Target, an HTH cro/C1-type domain-containing protein from Gammaproteobacteria: MNSLAPYLDELKKMKELGSDAELARFLGVSRTHISQIRSGIHMGELLCFELALMLKRKPIELLALNRAIRSKDSRLKRYWLDIHSQCMAK

Starting binder, a 118-residue nanobody: QVQLQESGGGLVQAGGSLRLSCAASGTTSSILTMGWYRQAPGKEREFVATIYLHGATEYADSVKGRFTISRDNAKNTVYLQMNSLKPEDTAVYYCAVGTIYNTDPGYWGQGTQVTVSS

Co-folded model of the target and the binder:
Amino acid sequence: MNSLAPYLDELKKMKELGSDAELARFLGVSRTHISQIRSGIHMGELLCFELALMLKRKPIELLALNRAIRSKDSRLKRYWLDIHSQCMAK
Amino acid sequence: QVQLQESGGGLVQAGGSLRLSCAASGTTSSILTMGWYRQAPGKEREFVATIYLHGATEYADSVKGRFTISRDNAKNTVYLQMNSLKPEDTAVYYCAVGTIYNTDPGYWGQGTQVTVSS
């Protein structure tokens, strides 16, 4: 998983939002910010935390992936992806 | 810890409006969600609305389109604008807060009475 886009799609379905424009308004962010996240840019950590709460997921699941996306070092990137995979397994 | 003070309740005729306020004090830096619940006599407390730090909102179906939740993060204050009030909205309204450490509402205000007469 290389972006938080699947989580955005899950929220759109859960909240019955018909477009990314509606999603952006719902989250209080710009449409450009949504496009950037879909292209594989990380989101702010507090927004990421709140997204997890809206999705009824443990914050560490999304925060780990978000941290992996922003990691410059391949060893740290792998570490955070492993943490994310552990959250997905359970 | 977090202490909550509601205000703005009262008596209003059906079709009227009220605006509730709730100011948070204490260890407010951990606050994420602020919201409103209500309890009518003889009923269980029910969810009314919540607002997330970034501005997302959730409403009970019974109040959608009539009530609007908002917050002022600089003042740690949440508001509930209640329009088109009905006698069925009569209840004690409670402010509630969830924090980064306890994401379910764990801090509650004392409640403010809203009475809607026909």

The site is mostly helical. The target presents hydrophobic F26, L27, L46, L47, F49, L53, M54 and P59, charged K15 and E50, and loop residues G28 and V29. Numbering runs sequentially along each chain, not by an antibody scheme. Every structure and effect described here is computed rather than measured.

Initially, the binder's CDR2 gathers around target E50 and forms a salt bridge from its E58 to target K15, while CDR1 and CDR3 rest against target F49.

## Round 1: H54R and T57I

Given H54R and T57I, the variant is expected to bind more tightly than the starting design. In CDR2, arginine keeps histidine's packing against target L46 and L47 and its backbone hydrogen bond to target E50. It trades the side-chain bond to E50 for one to the backbone of target L27, plausibly through its longer reach. Binder residue 57 only grazes target F26 in either form. Both substitutions are carried forward.

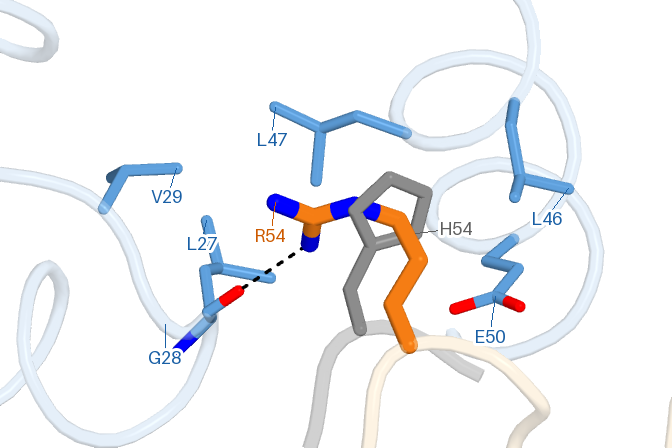
H54R among target L27, L46, L47 and E50, with the old side chain gray, the new one orange and target residues blue. Only one of the repeated predictions is pictured each time, with dashes for its possible hydrogen bonds; the text goes by what most predictions agree on, which may be fewer bonds.

## Round 2: L32K and L53K

The binder is modified through L32K and L53K, and its predicted affinity falls sharply. Binder L32 in CDR1 lies against target F49, E50 and L53, and binder L53 in CDR2 against target L46. The variant cannot be placed reliably, perhaps because these largely hydrophobic contacts accommodate charge poorly.

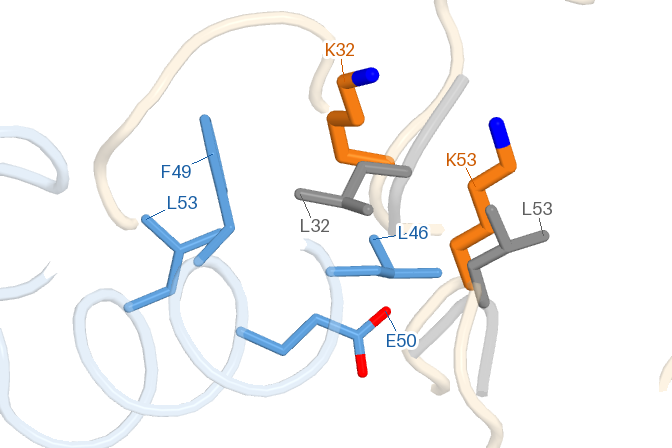
L32K and L53K laid onto the earlier pose, beside target L46, F49, E50 and L53.

## Round 3: Y52R and I100W

According to the structural model, Y52R with I100W greatly decreases binding. Binder Y52 spans target E50, L53 and M54, while I100 in CDR3 meets target F49. No dependable binding arrangement emerges for the variant, so the two effects cannot be separated.

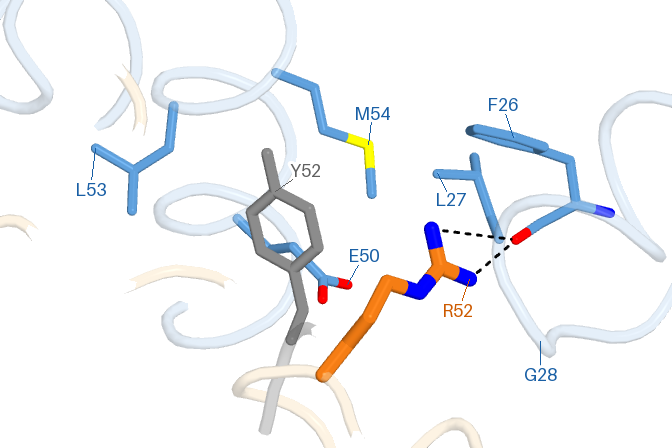
Y52R with target F26, E50, L53 and M54.

## Round 4: L53P

In silico, the L53P variant's affinity declines steeply relative to the best design so far. Proline contacts target E50 and L53 but gives up leucine's contact with target L46 and its backbone hydrogen bond to E50, probably because proline has no amide hydrogen to donate. Binder I100 and T103 also leave target F49. A new salt bridge from binder R54 to target E50 does not compensate.

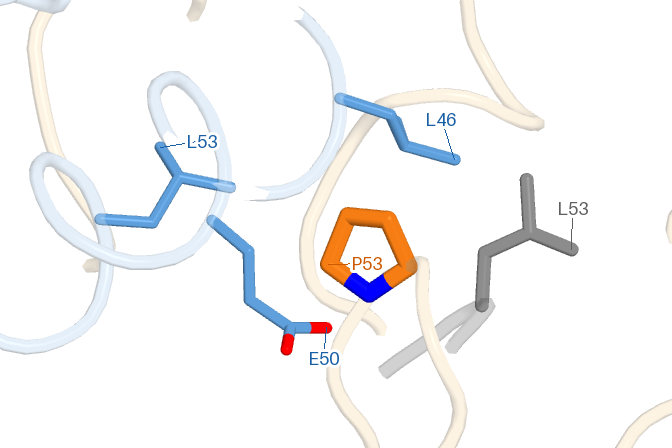
Binder L53P with target L46, E50 and L53.

## Round 5: Y52F and E58W

Given Y52F and E58W, binding is expected to fall far short of the best design so far. Phenylalanine retains target E50 and M54 but loses target L53. Tryptophan spreads over target K15, F26 and M54 at the cost of the salt bridge, and binder R54 loses its bond to target L27. Added hydrophobic surface seems a poor exchange for these interactions.

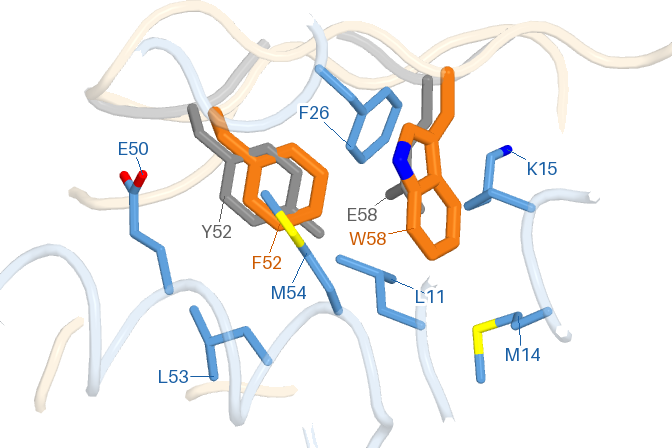
E58W and Y52F with target K15, F26, E50, L53 and M54.

## Round 6: I57T and G98A

With I57T and G98A introduced, predicted affinity falls. Binder residue 57 still only brushes target F26, and residue 98 in CDR3 makes no consistent contact before or after. The effect may be indirect: binder R54 leaves target L46 and L47, although binder A56 and T103 gain target F26 and P59, respectively.

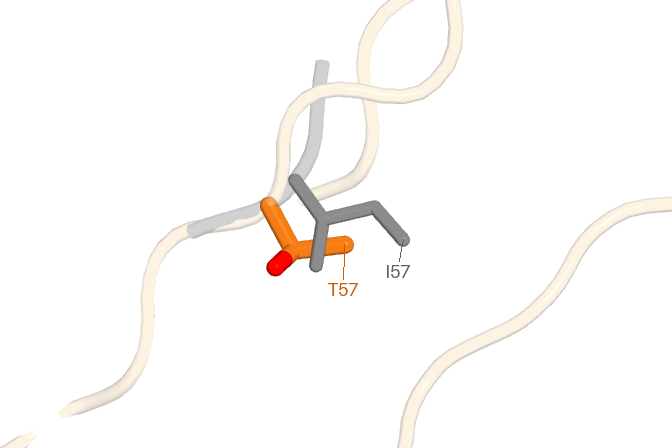
I57T, with no target residue near enough to be drawn.

## Round 7: Y52H and L53F

In the model, Y52H with L53F strongly decreases binding. These neighbors normally cover target L46, E50, L53 and M54 between them. With a smaller, more polar ring at one and a bulkier side chain at the other, the binder's placement becomes uncertain.

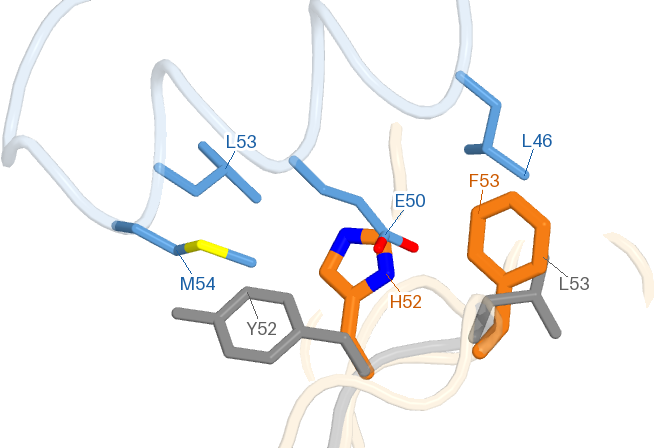
Y52H and L53F laid onto the earlier pose, beside target L46, E50, L53 and M54.

## Round 8: I100F

In silico, the I100F variant's affinity improves over the best design so far. Isoleucine touches only target F49, whereas phenylalanine reaches both L46 and F49. The larger, flat ring probably covers this hydrophobic helix face more fully. I100F is carried forward.

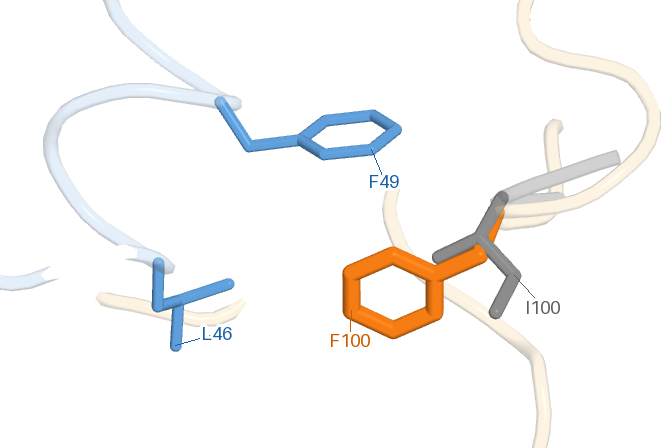
I100F with target L46 and F49.

## Round 9: Y52H

Given Y52H alone, the variant is expected to bind far more weakly than the best design so far. Again no reliable complex emerges, so this substitution could by itself account for round 7. Histidine may be too small or too polar to replace tyrosine across target E50, L53 and M54.

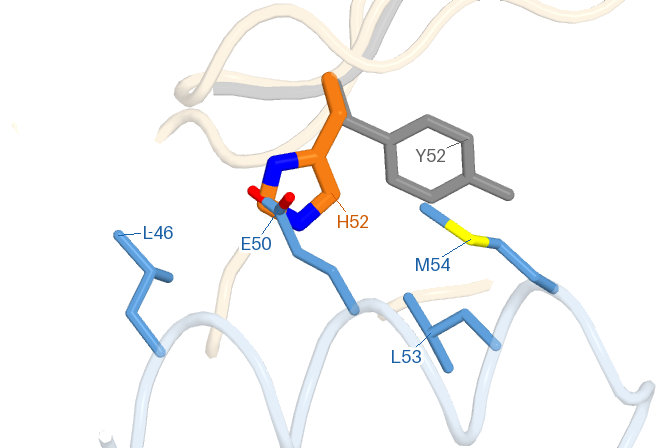
Y52H laid onto the earlier pose, beside target L46, E50, L53 and M54.

## Round 10: E58D and F100E

The binder receives E58D and F100E, and its predicted affinity drops greatly. The shorter aspartate keeps the salt bridge to target K15 but no longer packs against it. Glutamate at binder position 100 loses target L46 and sets a charge against target F49, a likely mismatch. Either change could contribute.

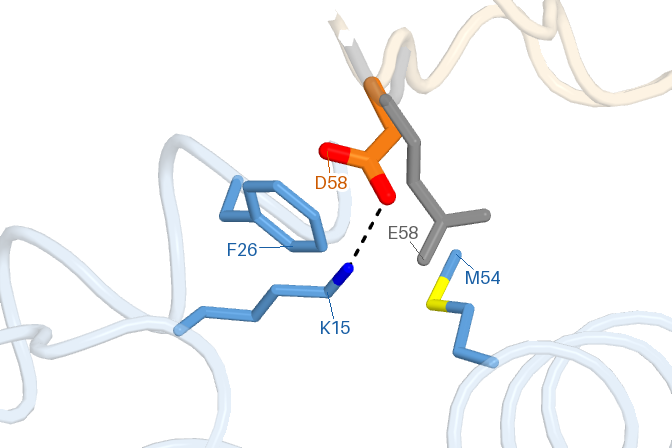
E58D with target K15, F26 and M54.

## Round 11: L53K and I57N

According to the model, L53K with I57N greatly weakens binding. Lysine preserves the backbone hydrogen bond to target E50 but loses leucine's contact with target L46, while binder residue 57 stays peripheral. The lost hydrophobic contact is the likelier cause, though it is not tested alone.

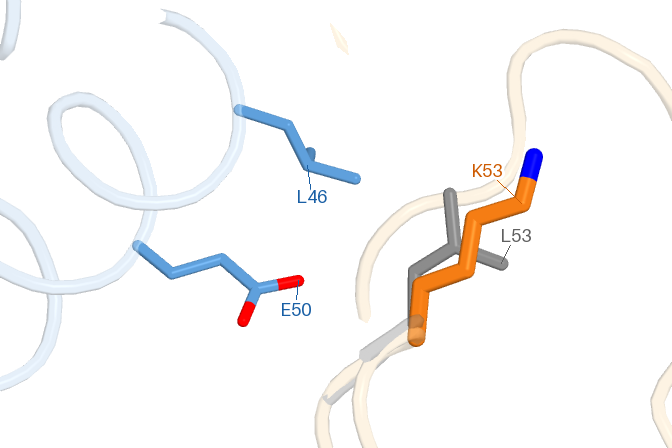
Binder L53K with target L46 and E50.

## Round 12: I57T

In silico, the I57T variant's affinity is about on par with the best design so far, which keeps I57. Both side chains merely skim target F26. This tolerance suggests that H54R drives the gain in round 1, and G98A the loss in round 6.

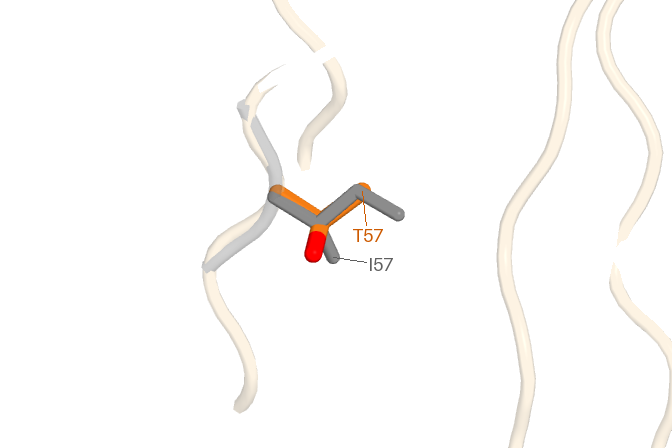
I57T, with no target residue within drawing range.

## Round 13: L32V and G98R

Given L32V and G98R, the variant is expected to surpass the best design so far in binding. Valine keeps target F49 and L53 while releasing E50. Arginine reaches target L53 where glycine has no lasting contact, possibly using its aliphatic stem, and binder T103 gains target P59. Both substitutions are carried forward, with their separate contributions unresolved.

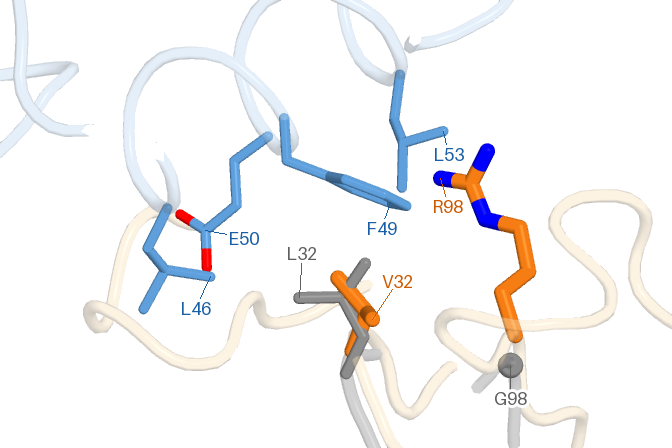
L32V and G98R with target L46, F49, E50 and L53.

## Round 14: V32L and F100I

The binder is altered through V32L and F100I, and its computed affinity falls steeply. Leucine meets target F49 and L53 just as valine does, but isoleucine keeps only F49 and gives up target L46. That agrees with round 8, although the extra bulk at binder position 32 may also matter.

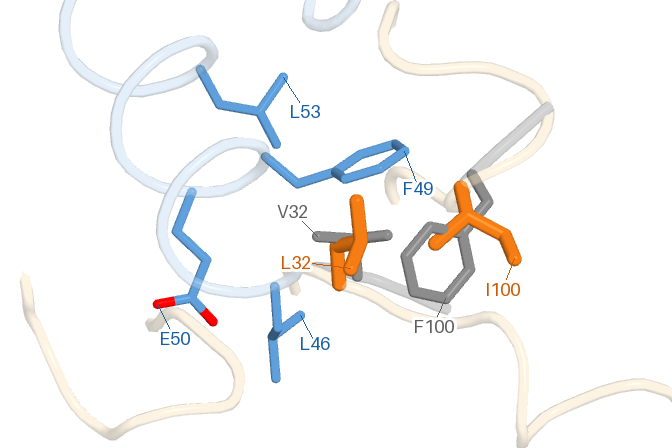
V32L and F100I with target L46, F49, E50 and L53.

## Round 15: R54F

The model indicates that R54F greatly decreases binding. Phenylalanine retains target L46 and L47 and the backbone bond to target E50, but its ring cannot replace arginine's hydrogen bonds to the backbone of target L27 and, by this stage, G28. Those bonds therefore appear important, though binder V32 also loses target L53, and binder T103 loses target P59.

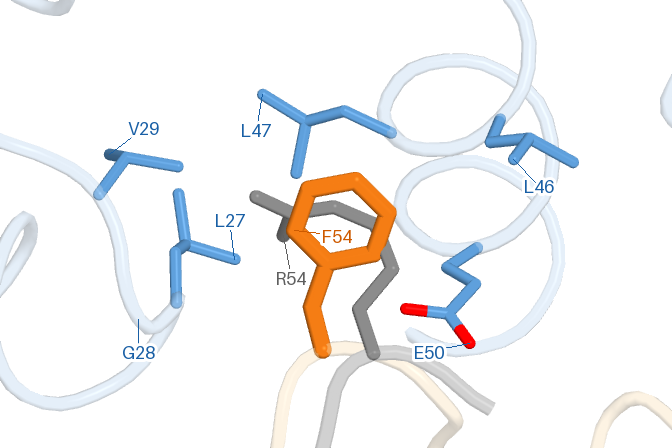
R54F with target L27, G28, L46, L47 and E50.

## Round 16: L53Y and E58I

In silico, the affinity of the variant carrying L53Y and E58I sinks far below the best design so far. Tyrosine reproduces leucine's contacts with target L46 and E50. Isoleucine touches target K15 and F26 but forms no salt bridge, and binder T103 disengages from target F49, L53 and P59. As in round 5, losing the charge pair is a plausible cause.

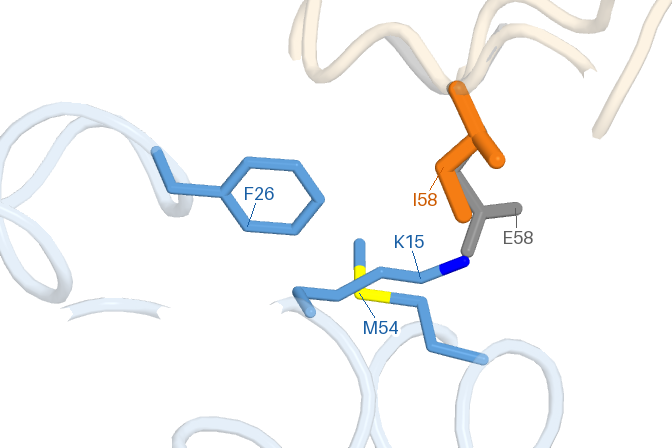
E58I with target K15, F26 and M54.

## Round 17: R54I and A56Y

Given R54I and A56Y, binding is expected to be much weaker than in the best design so far. The variant has no trustworthy placement to explain this. Isoleucine lacks arginine's donors for target L27 and G28, and tyrosine may crowd a spot where alanine lightly touches target F26 and M54.

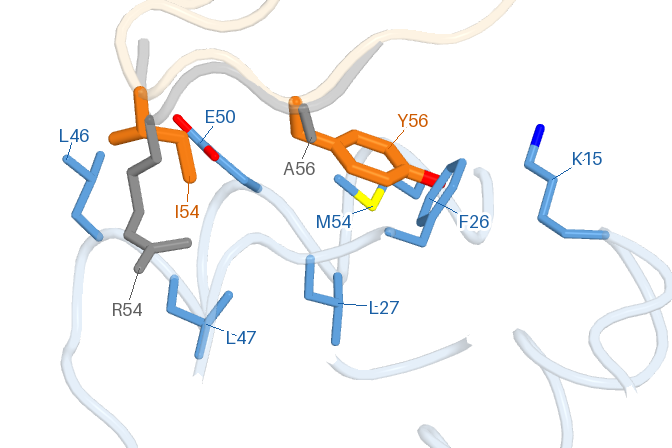
R54I and A56Y laid onto the earlier pose, beside target F26, L27, L46, L47, E50 and M54.

## Round 18: R98E and F100I

With R98E and F100I in place, predicted affinity falls. Glutamate keeps little of arginine's contact with target L53, which binder Y52 also leaves, and isoleucine again forfeits target L46. Thinner coverage of this hydrophobic face probably explains the decline.

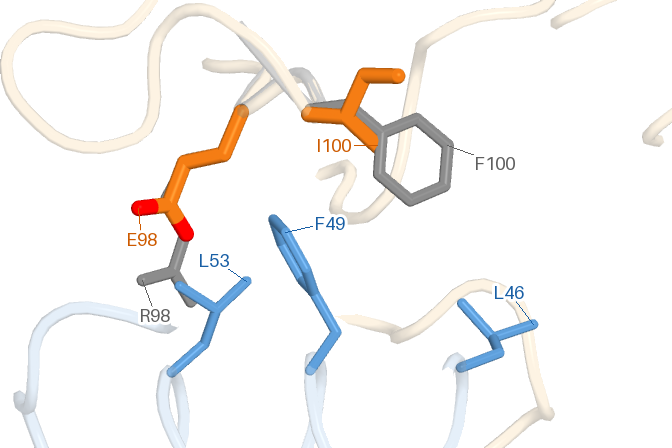
F100I and R98E with target L46, F49 and L53.

## The resulting design

The best design overall comes from round 13 and carries L32V, H54R, T57I, G98R and I100F: QVQLQESGGGLVQAGGSLRLSCAASGTTSSIVTMGWYRQAPGKEREFVATIYLRGAIEYADSVKGRFTISRDNAKNTVYLQMNSLKPEDTAVYYCAVRTFYNTDPGYWGQGTQVTVSS

It is predicted to bind far better than the starting design, and its interface is modelled with confidence.

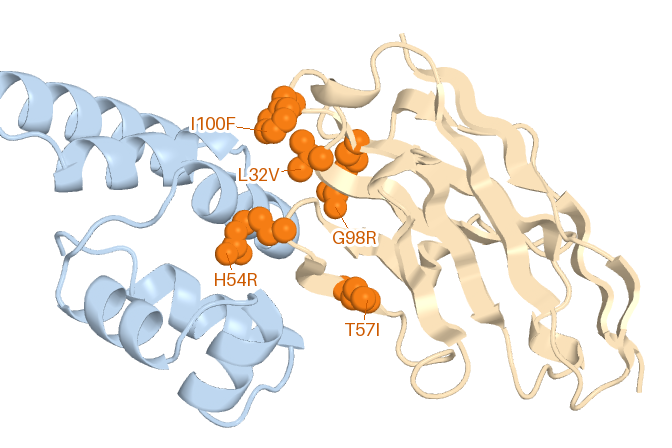
The final complex, with the target pale blue, the binder pale orange and side chains that differ from the start as orange spheres.

In the binder's CDR2, the predictions favor tyrosine at 52 across target E50, L53 and M54, and leucine at 53 against target L46, with its backbone free to bond to E50. They favor arginine at 54, long enough to hydrogen-bond to the backbone of target L27 and G28, and glutamate at 58 to both pair with and pack against target K15.

On the target's hydrophobic face of L46, F49 and L53, they favor phenylalanine at binder position 100, supported by T103 and the combination of a compact V32 with a long R98. Binder position 57 accepts isoleucine or threonine.

Single substitutions argue against histidine at binder position 52, proline at 53 and phenylalanine at 54. Paired substitutions argue, less directly, against lysine at 32 or 53, glutamate at 98 or 100, and trading the salt bridge at 58 for hydrophobic contact.